Engineer: The target is a DUF779 domain-containing protein from Microbacteriaceae: MQHEDCSRVVMTRAAADVLRRVRADNGDVILHQSGGCCEGSTPLCVLAAHFVVAPADRLLGSVLDGVDADARPTPVWISFRQQEAWAHTQVVLDVVPSDGLGYSLEGDLGFAFVSRARVFTPEELAAVAPAPSRQQLEDGEAVAPVPVAPVDLSGPWVGLCSLP

The starting binder is a nanobody: EVQLVESGGGLVQPGGSLTLSCAASGSLSSINYVAWYRQAPGKKRELVAGISKGGRTKYMDSVKGRFTISRDNAKNSVYLQMNSLRAEDTAVYYCAALRLRDGGITDYWGQGTLVTVSS

How does it sit?

Analyst: Every structure and outcome here comes from comparing computed models, not from measurement. Numbering is sequential along each chain, not an antibody scheme.

In the binder's CDR3, Ile105 rests against target Ala14, Asp17, Val18 and Phe111, while Leu100 meets target Pro97 and Phe111. Binder Asp107 forms a salt bridge with target Arg21. CDR1 touches target Asp108, Leu109 and Phe111, and CDR2's Arg56 and Lys58 both pair with that Asp108. Framework Tyr37 hydrogen-bonds to target Arg21 and Asp25.

Engineer: Is predicted binding better after N32R, or not?

Analyst: No, it's worse. Binder Asn32, in CDR1, lies against target Phe111. With arginine there is no reliable pose; a long, charged side chain may suit this aromatic surface poorly.

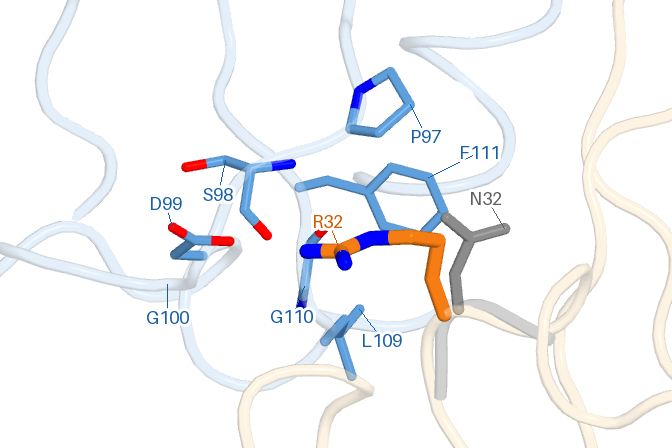
N32R laid onto the earlier pose near target Pro97 and Phe111, with the old side chain gray, the new one orange and target residues blue. These views use one predicted model apiece and draw its polar contacts as dashes; the text goes by what most predictions agree on, which may be fewer bonds.

Engineer: Is N32M an improvement or a regression against the start?

Analyst: A predicted regression. Methionine is uncharged and could in principle pack on target Phe111, yet the binder's placement becomes uncertain. Avoiding charge is apparently not enough.

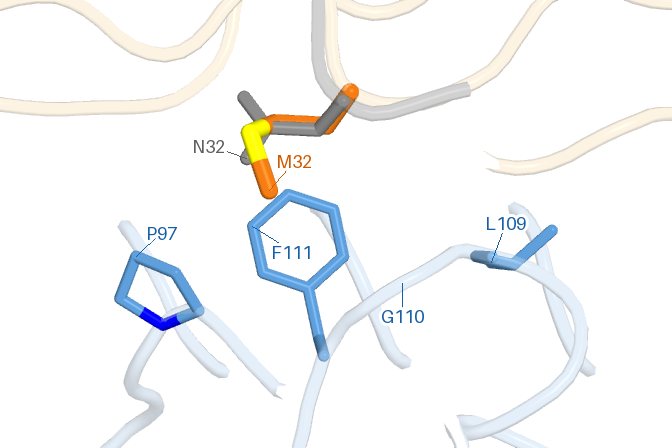
N32M with target Pro97, Leu109 and Phe111.

Engineer: Is the computed effect of R56H on affinity positive, negative or null?

Analyst: Negative. Besides its salt bridge, binder Arg56 hydrogen-bonds to the backbone of target Gly100 and Gly102. Shorter, mostly neutral histidine gives no dependable pose, so the starting design may rely on arginine's reach or charge.

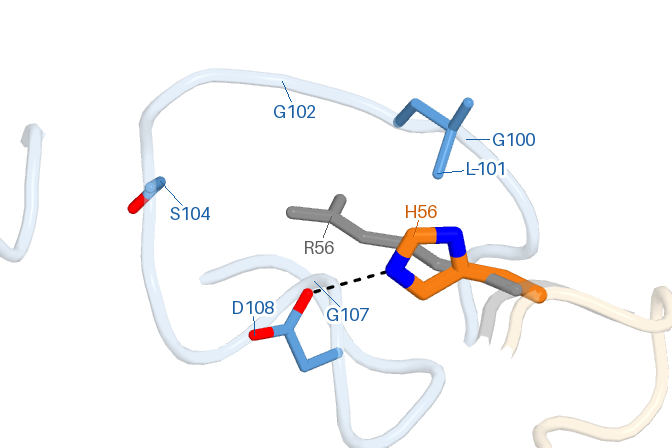
R56H with target Gly100, Gly102 and Asp108.

Engineer: Categorise Y33W: does it enhance affinity, reduce it or leave it alone?

Analyst: It reduces predicted affinity. CDR1's Tyr33 leans on target Asp108 and Leu109. Tryptophan's larger ring may not fit there, though the model is too unsure to show a clash.

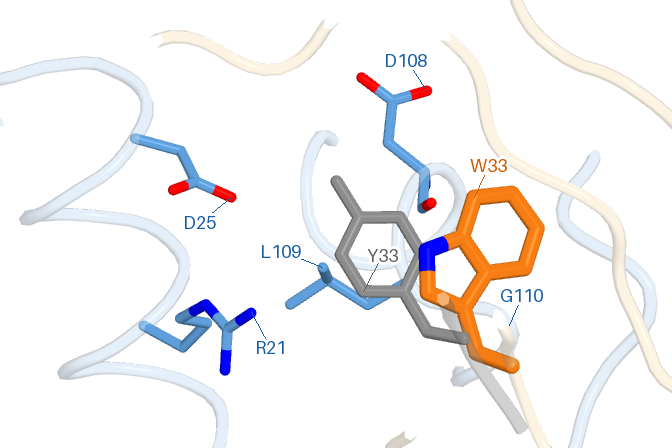
Y33W with target Arg21, Asp25, Asp108 and Leu109.

Engineer: After the N32L mutation, does binding go down?

Analyst: Yes, it is predicted to fall. Leucine replaces asparagine's amide with a nonpolar branch of similar size beside target Phe111, and the complex becomes poorly defined. That suggests polarity matters here.

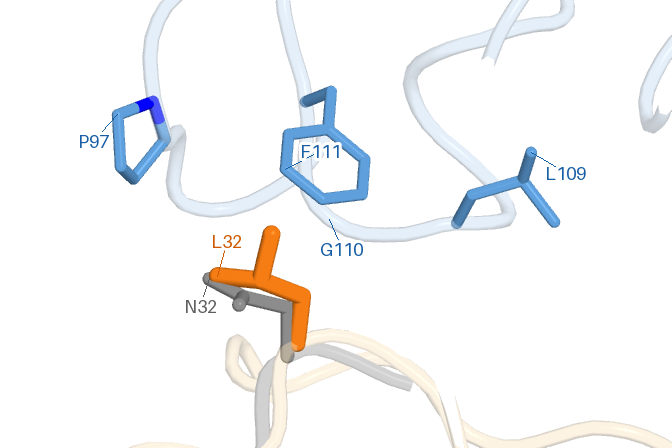
N32L laid onto the earlier pose near target Pro97 and Phe111.

Engineer: Does R56S lose or gain affinity relative to the start?

Analyst: It is expected to lose affinity. No trustworthy pose emerges. Serine is neutral, and probably too short to link the target's glycine-rich loop and Asp108 as arginine does.

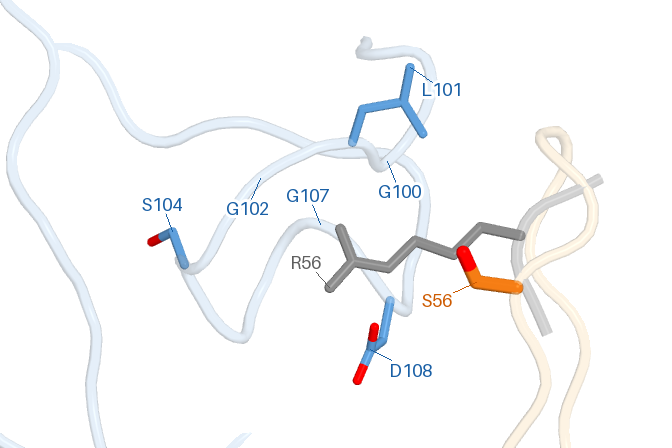
R56S with target Gly100, Gly102 and Asp108.

Engineer: Is binding better after A96Y?

Analyst: No, it is modelled as worse. Binder Ala96, at the base of CDR3, has no steady target contact, and the tyrosine variant cannot be placed reliably. The contacts don't explain this result.

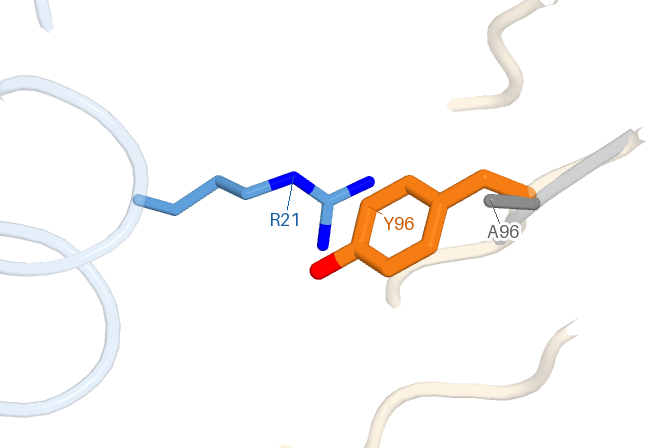
A96Y laid onto the earlier pose near target Arg21.

Engineer: Is K58R an improvement or a regression?

Analyst: A predicted regression. Binder Lys58 hydrogen-bonds to target Asn26 while pairing with target Asp108. Arginine keeps the charge but leaves the pose in doubt, so lysine's compact tip may fit better.

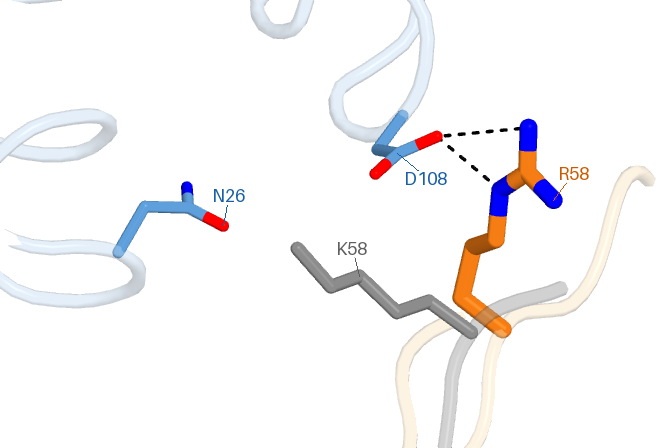
K58R with target Asn26 and Asp108.

Engineer: Is the effect of D107Y positive, negative or null?

Analyst: Negative for predicted affinity. Tyrosine removes the CDR3 charge that pairs with target Arg21, and no clear binding mode remains. Losing that salt bridge is a plausible cause.

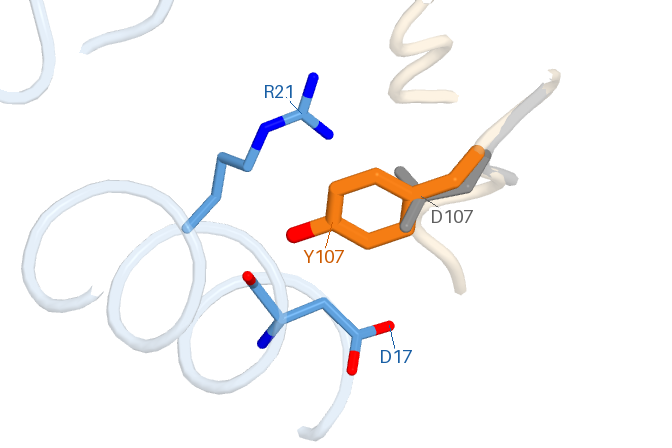
D107Y laid onto the earlier pose near target Asp17 and Arg21.

Engineer: How would you categorise I105L?

Analyst: Strongly affinity-enhancing in the prediction, and it becomes the current lead. Binder Leu105 keeps the packing on target Asp17, Val18 and Phe111, gives up target Ala14, and adds a backbone hydrogen bond to that Asp17. Moving the side-chain branch away from the backbone may let CDR3 settle better against the target helix.

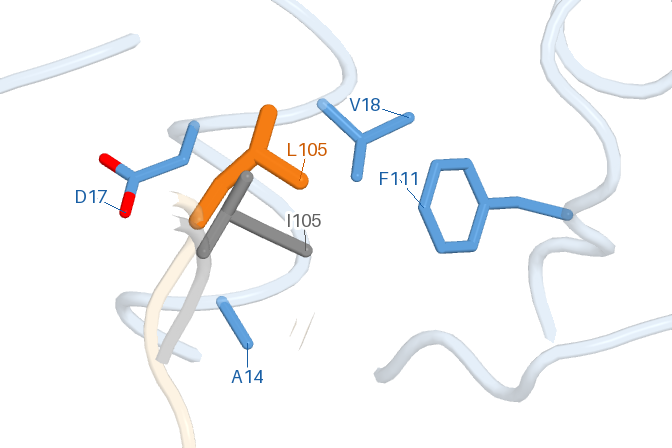
I105L with target Ala14, Asp17, Val18 and Phe111.

Engineer: Does binding go down after L105K?

Analyst: Yes, predicted binding drops sharply, so leucine stays. The lysine variant has no convincing pose. Putting a charge against target Val18 and Phe111 probably costs more than nearby target Asp17 could repay.

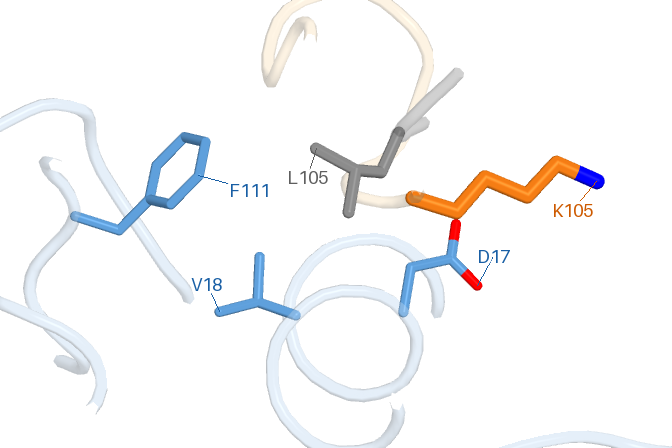
L105K laid onto the earlier pose near target Asp17, Val18 and Phe111.

Engineer: Does S52T lose or gain affinity relative to the current lead?

Analyst: It gains predicted affinity, making the current lead I105L+S52T. CDR2's Ser52 only grazes target Asp108, Leu109 and Gly110. Threonine packs against the latter two and hydrogen-bonds to target Asp99, although binder Arg56 loses its bond to target Gly102. The added methyl group may fill a small gap.

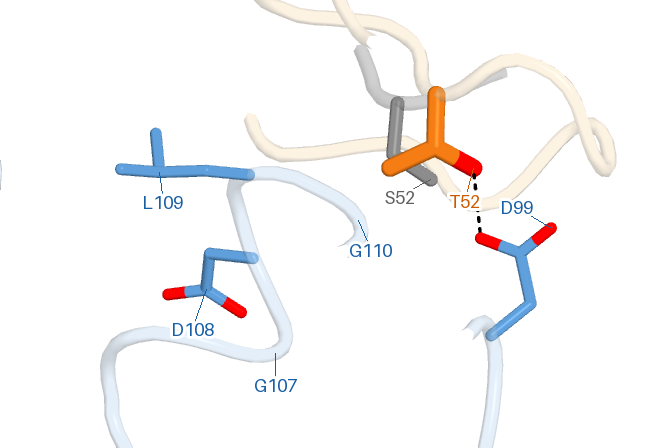
S52T with target Asp99, Leu109 and Gly110.

Engineer: Is binding better after N32S, or not?

Analyst: No, it is computed to be worse, and asparagine stays. Serine still touches target Phe111. Elsewhere, binder Arg56 gains contacts with target Gly100 and Gly102, and binder Leu105's backbone bond to target Asp17, which comes and goes between models, appears. Those gains don't explain the decline.

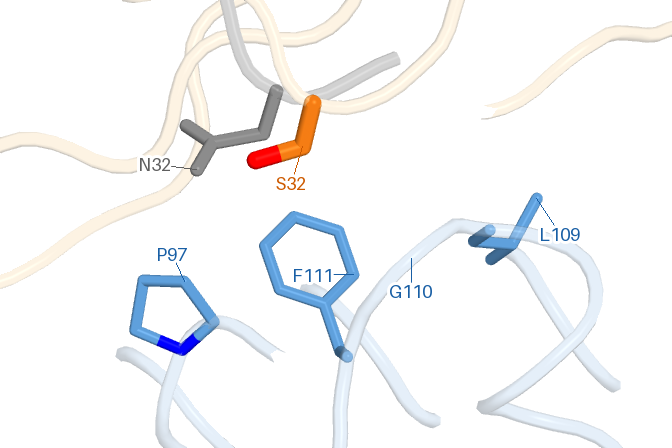
N32S with target Pro97, Gly110 and Phe111.

Engineer: Is the D107E step an improvement or a regression?

Analyst: A predicted improvement, so the current lead is now I105L+S52T+D107E. Glutamate preserves the salt bridge to target Arg21. Binder Leu105 regains its backbone bond to target Asp17, while binder Leu98 loses contact with target Phe111. The extra methylene may let the charges pair with CDR3 in a more comfortable position.

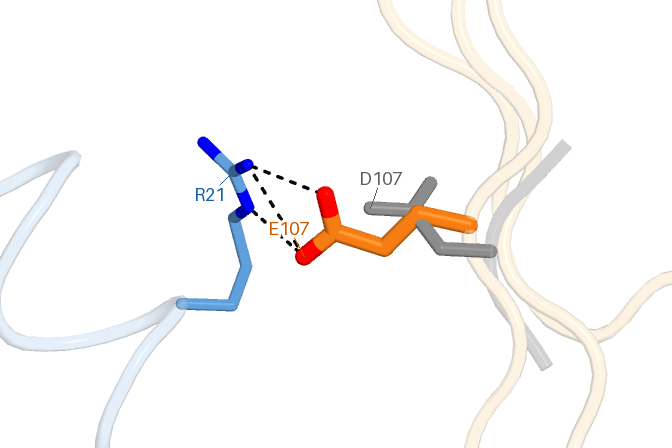
D107E with target Arg21.

Engineer: Is the effect of L105Y on affinity positive, negative or null?

Analyst: Strongly negative in the model, so leucine is kept. Its packing on target Asp17, Val18 and Phe111 gives way to an unresolved pose. The site probably cannot accommodate a bulky ring with a polar tip.

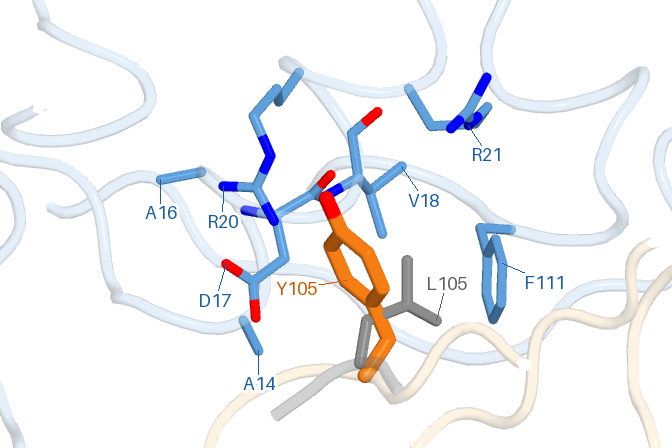
L105Y laid onto the earlier pose near target Asp17, Val18, Arg21 and Phe111.

Engineer: Which category does N32Q fall into?

Analyst: About neutral for predicted affinity, and the current lead stands. Glutamine keeps the contact with target Phe111 and reaches target Pro97, while binder Tyr33 picks up target Asp108. Retaining the amide may be why it is tolerated, but the extra contacts bring no clear benefit.

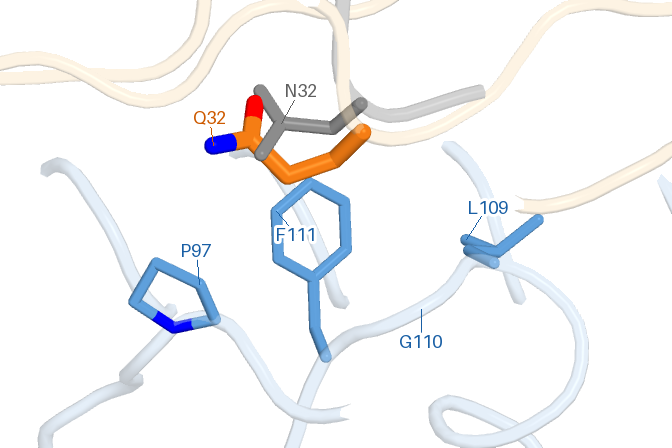
N32Q with target Pro97 and Phe111.

Engineer: Does binding go down when R56H is made in the current lead?

Analyst: No, predicted binding stays about level, and arginine is retained. Histidine gives up the salt bridge to target Asp108 and the contacts with target Gly100. Instead it hydrogen-bonds to the backbone of target Asp99 and rests on target Leu101. Binder Tyr37 also loses its bond to target Arg21. The same mutation hurts the starting design, so the improved interface may depend less on this arginine.

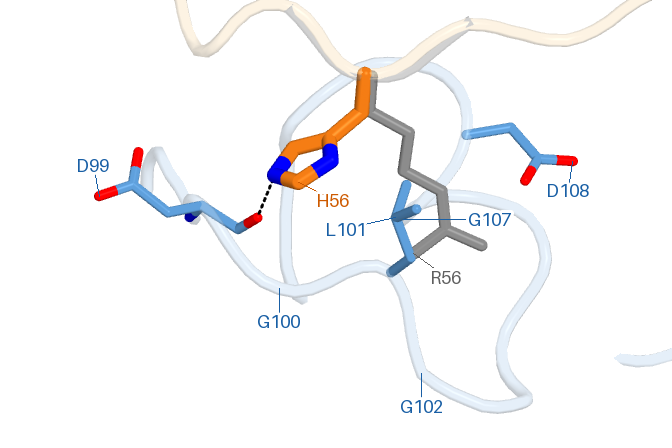
R56H with target Asp99, Gly100, Leu101 and Asp108.

Engineer: Which design ranks best overall?

Analyst: I105L+S52T+D107E, which is predicted to bind far better than the start and has a confidently modelled interface: EVQLVESGGGLVQPGGSLTLSCAASGSLSSINYVAWYRQAPGKKRELVAGITKGGRTKYMDSVKGRFTISRDNAKNSVYLQMNSLRAEDTAVYYCAALRLRDGGLTEYWGQGTLVTVSS

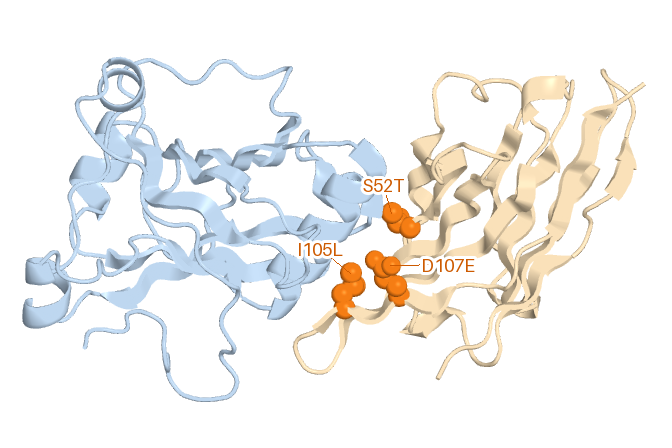
The whole final complex, with the target pale blue, the binder pale orange and the side chains of I105L+S52T+D107E as orange spheres.

Engineer: What does this target want from a binder?

Analyst: The predictions favor nonpolar packing flanked by charge pairs. Binder position 105 has the largest effects, with leucine preferred against target Val18 and Phe111. Threonine at binder 52 suits target Leu109 and Gly110, and glutamate at binder 107 suits target Arg21. Lysine at binder 58 serves target Asn26 and Asp108. Arginine at binder 56 pairs with that same aspartate, though histidine matches it in the improved design. Binder 32 does best with an amide beside target Phe111. Binder Tyr37, Leu47 and Leu100 also contact the target, but no step tests them.

The predictions argue against lysine or tyrosine at binder 105 and serine at 32. In the starting binder, they also disfavor arginine, methionine or leucine at 32, tryptophan at 33, serine at 56, arginine at 58, and tyrosine at 96 or 107. Every predicted gain keeps a side chain's chemistry while adjusting its shape or length, although such a conservative mutation is no guarantee of one.